Fitting a minibinder to a desulfoferrodoxin domain

How does a helical binder grip a surface that mixes charged, polar and oily groups? The site on this target, a bacterial desulfoferrodoxin ferrous iron-binding domain-containing protein, spans strands and loops rich in lysine, arginine and small polar residues, with a few nonpolar side chains among them. Any group the binder covers gives up water and needs a suitable partner in return. All structures and binding effects here come from computation, not experiment.

Target sequence: MKKFFLLVSSIFFLAATAFADPPHFIKASYSKNRQEMNIAVEHMVNDPSKHFVKEVILSRGGEVIAKKEFDFQTSRRQQTMPPIKFAAQDGDEISVRAICNVKGEYETKISVKQIQKK

Starting minibinder, 78 residues: SALEDIERFRRPLQQYNGNDDDEELNELLRRMARHQEERAERRRRGQGSQQQQQLDDLLDEMQDELIDEFFERAQQNQ

The predicted pose of the binder on its target:
Amino acid sequence: MKKFFLLVSSIFFLAATAFADPPHFIKASYSKNRQEMNIAVEHMVNDPSKHFVKEVILSRGGEVIAKKEFDFQTSRRQQTMPPIKFAAQDGDEISVRAICNVKGEYETKISVKQIQKK
Amino acid sequence: SALEDIERFRRPLQQYNGNDDDEELNELLRRMARHQEERAERRRRGQGSQQQQQLDDLLDEMQDELIDEFFERAQQNQ
């Protein structure tokens, strides 16, 4: 709290730039039948035309397999996108990295699994 | 309209099991994505009345809730 507002007592709200709101979670699901990944990046912003996830990068074993770039966010609380097509095998580990246009990023790893029947 | 497509999406979403090639679901997802892009472009350009902006915000919230449910159902059946 102190580091976020301690400058307000003597000046404007200029310390507000210290409250950059990075992406905080990635929802992802891979479909082997469709060979595609659905992705949504949780990123809460006040103005999605000015603050947004600018890039989502998918990689496997350090190799980039897909990139998506944006110049706005689809809503105030998440960046969504069309499914991303790519081939993957059981046991593949896909890194999904989301980068904010102002500050910060979030990365997670998704394991590709066999479809489990119930 | 965007509202109509959101309401149409609820039924196939209730039946969605994460591993289905439901063409109606996929079509409605694409239509909702196009509507959301149009709302985002209006917002980006500062276009639309205050009433339009309030409606766009409501539609974004409704669509976000459906997207949340989509991922929840995908995870439960994977």

Each design is compared with the working design, the best so far. Residues belong to the binder unless marked as the target's.

Design 1. Does Q36R+F71Y bind more tightly or more loosely than the starting design? Prediction: far more loosely. Q36, in helix 2, hydrogen-bonds to the backbone of target T74, while F71, in helix 3, lies across target K27, A28, N38, I39 and A40. The variant has no reliable modelled placement, so neither the new charge nor the added hydroxyl can be singled out. The starting design stays.

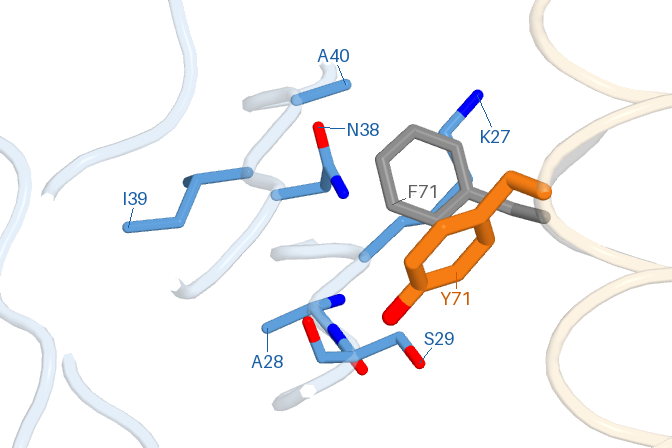
F71Y, overlaid on the earlier pose, near target K27, N38 and A40, with the old side chain gray, the new one orange and target residues blue. Throughout, dashed lines are the polar contacts of just the one model drawn; the text counts only contacts that most of the models share.

Design 2. Is N26F affinity-enhancing, affinity-reducing or neutral? Prediction: enhancing. N26, in helix 2, makes no lasting contact, whereas phenylalanine rests against target R34. An aromatic ring suits arginine's long chain and flat charged tip, which may explain the gain. This becomes the working design.

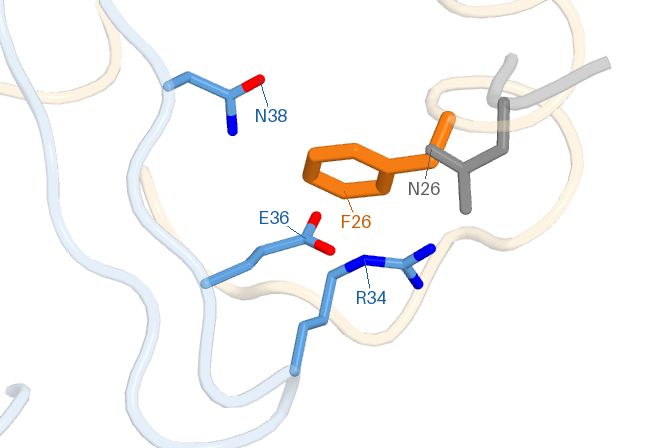
N26F near target R34, E36 and N38.

Design 3. Good or bad for binding: I67V+F71L? Prediction: bad. Either residue at 67, in helix 3, only grazes target A40 and Q78. Leucine at 71 loses the ring's contacts with target S29 and I39, although Q75 gains a hydrogen bond to the backbone of target A28. Thinner coverage of the strands is a plausible cause, but neither mutation is tested alone. Both are dropped.

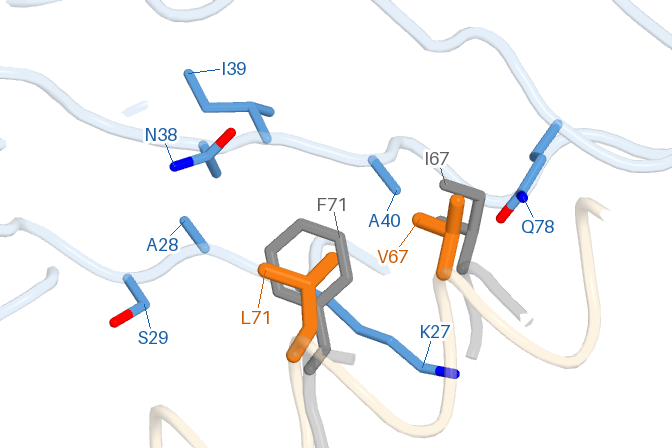
I67V+F71L near target K27, S29, I39, A40 and Q78.

Design 4. Does P12L+D22N tighten or loosen binding? Prediction: it tightens it. Neither position 12, in helix 1, nor 22, in a loop, steadily touches the target before or after. Elsewhere, L29, R30 and A33 gain contacts with target N38, P83 and P82 respectively, while R43, R44 and D60 lose theirs with target P48, S49 and S75. The effect seems indirect, perhaps through the binder's shape. Both mutations join the working design.

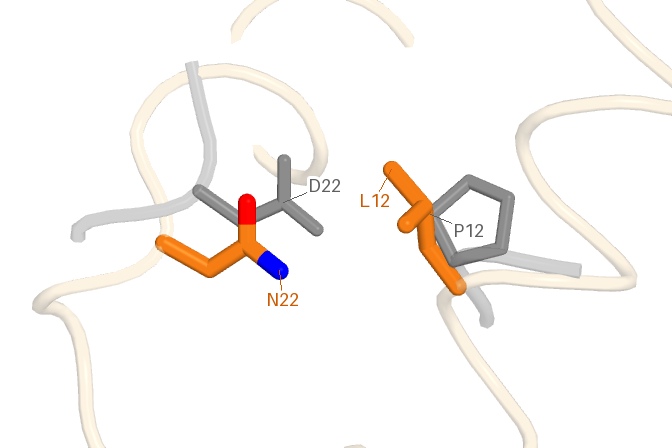
P12L+D22N, with no target residue close enough to draw.

Design 5. How would you classify D20S+R44K? Prediction: affinity-neutral. Serine gives up the hydrogen bonds from loop residue D20 to target S31 and N33. In helix 2, lysine preserves R44's salt bridge to target D71 and its contact with target F72. D20's bonds therefore look dispensable here. The working design is unchanged.

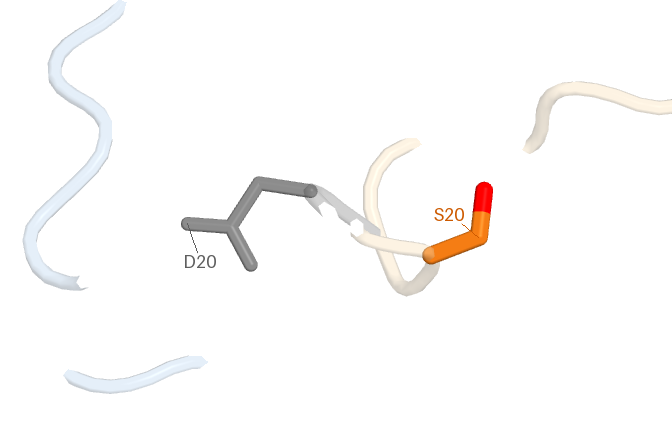
D20S, with the old binder overlaid on the new pose and no target residue close enough to draw.

Design 6. Is D20E+L29Q good or bad for binding? Prediction: very bad. Glutamate also loses D20's contacts, and glutamine replaces the packing of L29, in helix 2, on target N38 with a hydrogen bond. R30 now sits near the like charge of target R34. Since design 5 tolerates losing D20's bonds, suspicion falls on the polar residue at 29 or on glutamate itself. Neither is kept.

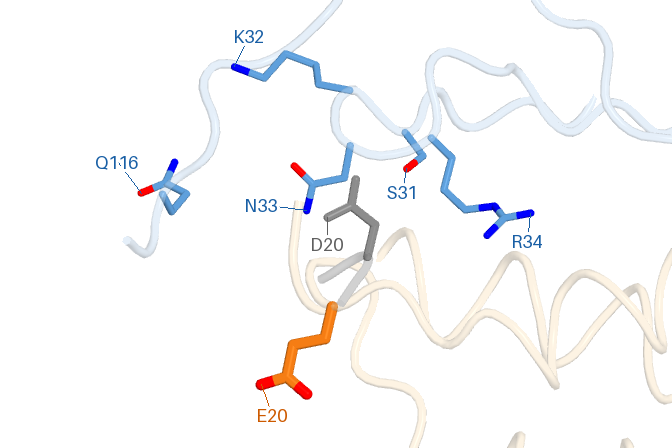
D20E near target S31, N33 and R34.

Design 7. Will R44Q+F71P hold more tightly or more loosely than the working design? Prediction: much more loosely. No dependable pose emerges. Glutamine lacks the charge R44 offers target D71, and proline both removes the ring from the target's strands and may distort helix 3. Either could contribute, and both are discarded.

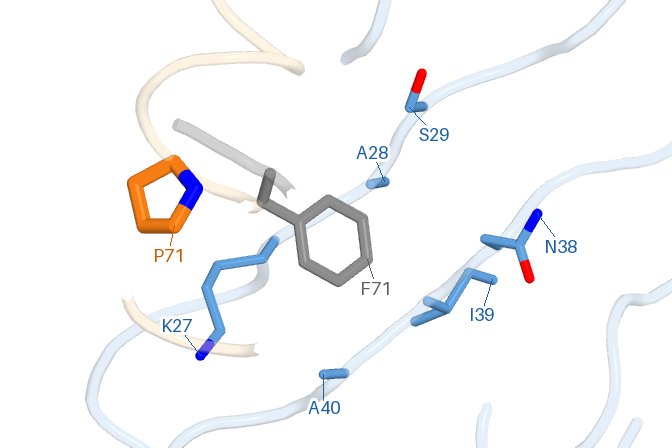
F71P, overlaid on the earlier pose, near target K27, N38, I39 and A40.

Design 8. Is E41F enhancing, reducing or neutral for affinity? Prediction: neutral. E41, in helix 2, already leans on target F72, and phenylalanine does the same. Pairing two rings brings no new partner and no evident benefit, so E41 stays.

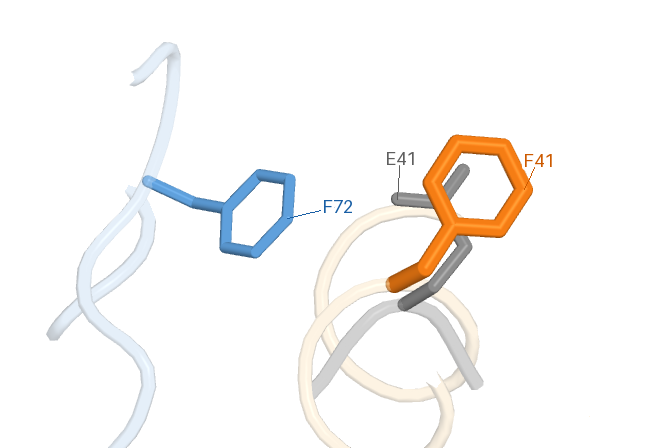
E41F beside target F72.

Design 9. Good or bad for binding: D64A? Prediction: very bad. D64, in helix 3, hydrogen-bonds to target S75 and Q78 and forms a salt bridge with target R77. Alanine merely touches that arginine, and a new bond from D68 to target Q78 does not compensate. This single mutation suggests that the carboxylate anchors the binder to the target loop. D64 stays.

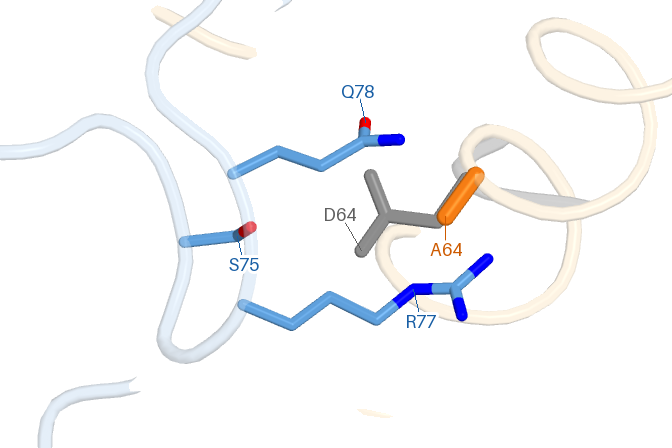
D64A beside target S75, R77 and Q78.

Design 10. Does F71R bind more tightly or more loosely? Prediction: far more loosely. The ring's broad contact with the strands gives way to a variant that cannot be placed with confidence. Arginine is probably costly to bury over target A28 and A40, especially beside positive target K27. With no second mutation involved, the loss traces to position 71, and F71 is retained.

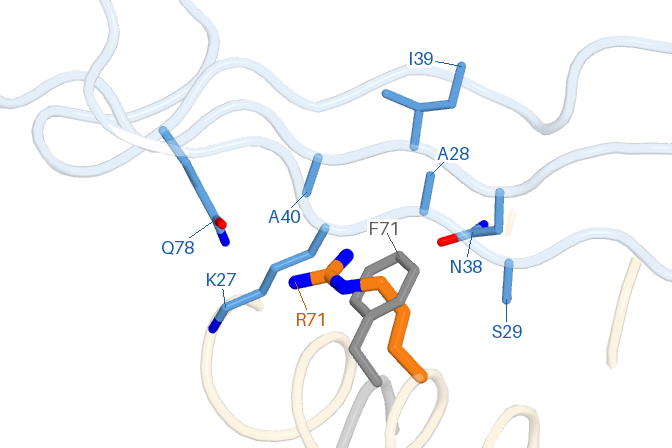
F71R near target K27, A28, N38 and A40.

Design 11. Which category fits D64S? Prediction: strongly affinity-reducing. Serine only brushes target S75, R77 and Q78, losing aspartate's hydrogen bonds and salt bridge. A hydroxyl appears too short, and lacks the charge, to serve this loop. The working design stands.

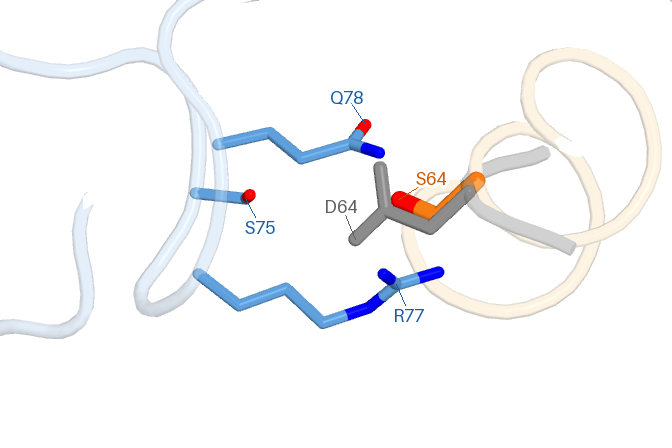
D64S beside target S75, R77 and Q78.

Design 12. Is A33P+H35D good or bad for binding? Prediction: good. In helix 2, A33 touches target P82, while proline reaches target T80 and M81 as well. Position 35 makes no steady contact as either residue. E37 moves from target P82 to F72, and L29's contact with target N38 disappears. Proline often disrupts helices, but its nonpolar ring may fit this loop, although H35D could also contribute. The pair enters the working design.

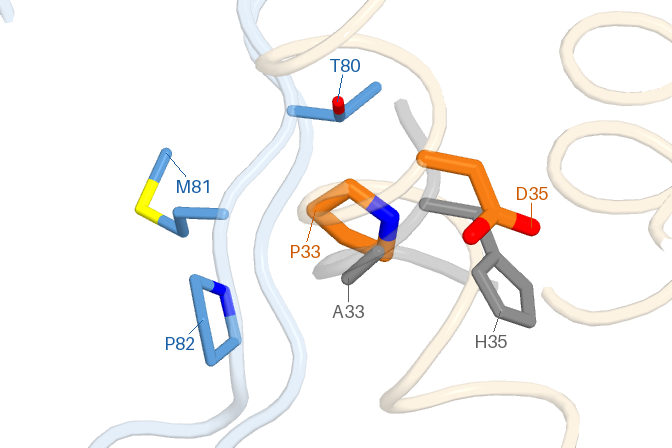
A33P+H35D near target T80, M81 and P82.

Design 13. Does R30D+A74S tighten or loosen the hold? Prediction: neither; it binds about as well. Position 30, in helix 2, rests on target P83 with either charge, and serine at 74, in helix 3, skims target S29 as alanine does. These contacts seem undemanding. Neither mutation is carried forward.

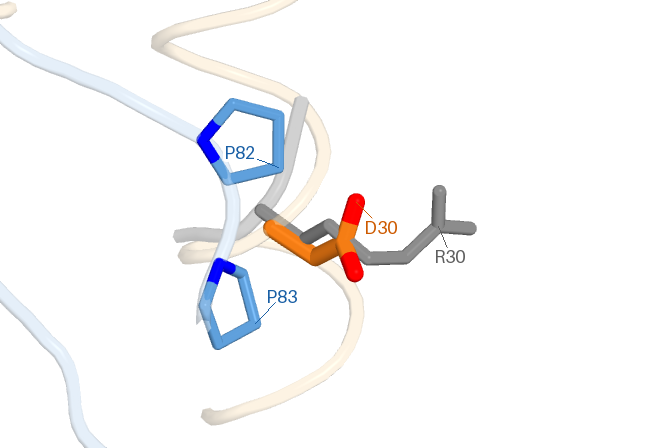
R30D near target P82 and P83.

Design 14. Is F70L+A74E affinity-enhancing, affinity-reducing or neutral? Prediction: strongly reducing. Position 70, in helix 3, only grazes target N38 either way. E74 gains hydrogen bonds to target S29 and N38 and a salt bridge with target R34, while R30 leaves target P83 and P33 leaves target T80. The new bonds may come at the cost of a shifted fit, but the contacts do not settle the cause. Both mutations are dropped.

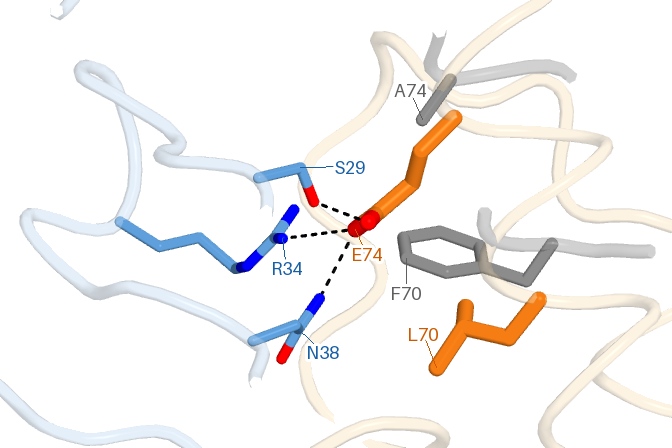
F70L+A74E near target S29, R34 and N38.

Design 15. Good or bad for binding: E72R? Prediction: neither. Neither side chain at this helix 3 position engages the target steadily, which probably explains why reversing the charge matters little. E72 stays.

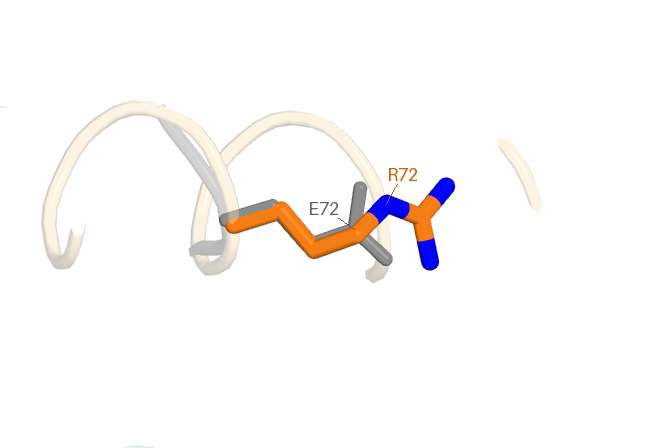
E72R, with no target residue close enough to draw.

Design 16. Does D20Y+D64Q bind more tightly or more loosely? Prediction: more loosely. Tyrosine loses D20's contacts with target S31, N33 and R34. Glutamine hydrogen-bonds to target S75 and R77, but loses the salt bridge and the bond to target Q78. The missing charge fits the earlier losses at 64, though D20Y may share responsibility. Neither is kept.

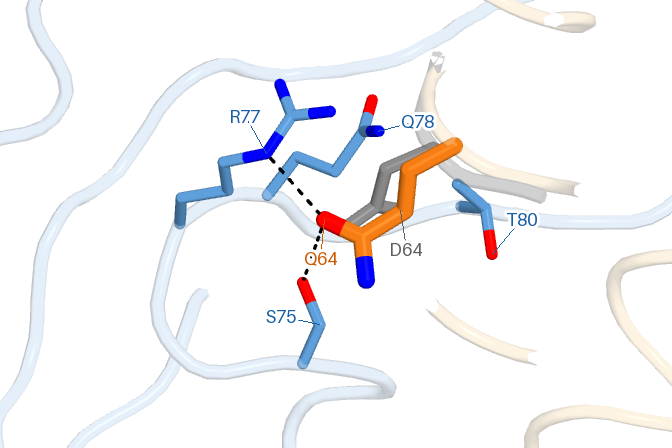
D64Q near target S75, R77, Q78 and T80.

The best overall is design 12, carrying P12L+D22N+N26F+A33P+H35D. It has a confidently modelled interface and is predicted to bind far better than the start.

Final sequence: SALEDIERFRRLLQQYNGNDDNEELFELLRRMPRDQEERAERRRRGQGSQQQQQLDDLLDEMQDELIDEFFERAQQNQ

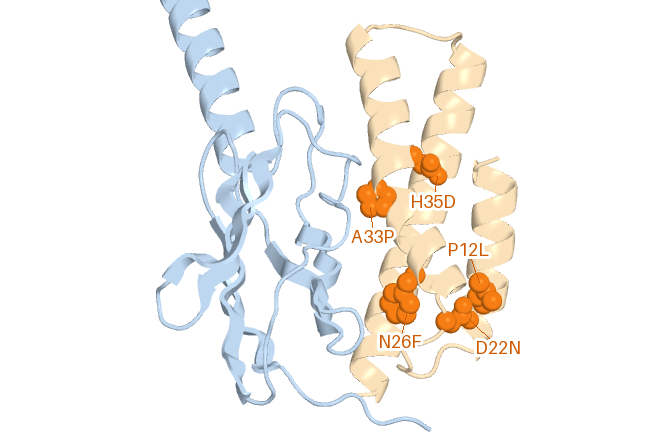
The final complex, with the target pale blue, the binder pale orange and side chains that differ from the start as orange spheres.

What does this target want? The predictions favor two anchors on helix 3: phenylalanine at 71, spread over the target strands around A28 and A40, and aspartate at 64, facing target S75, R77 and Q78. D68 accompanies them with salt bridges to target K27 and R77, though it is never varied. On helix 2, the predictions favor an aromatic ring at 26 against target R34 and, less certainly, proline at 33 against target T80 to P82. Positions 30, 41 and 72 look tolerant.

The predictions most clearly disfavor arginine at 71 and small uncharged residues at 64. Every other replacement tried at these anchors also fares worse, though alongside a second mutation. Extra polar contacts are no guarantee either: the designs containing L29Q or A74E gain hydrogen bonds yet are predicted to bind far more weakly.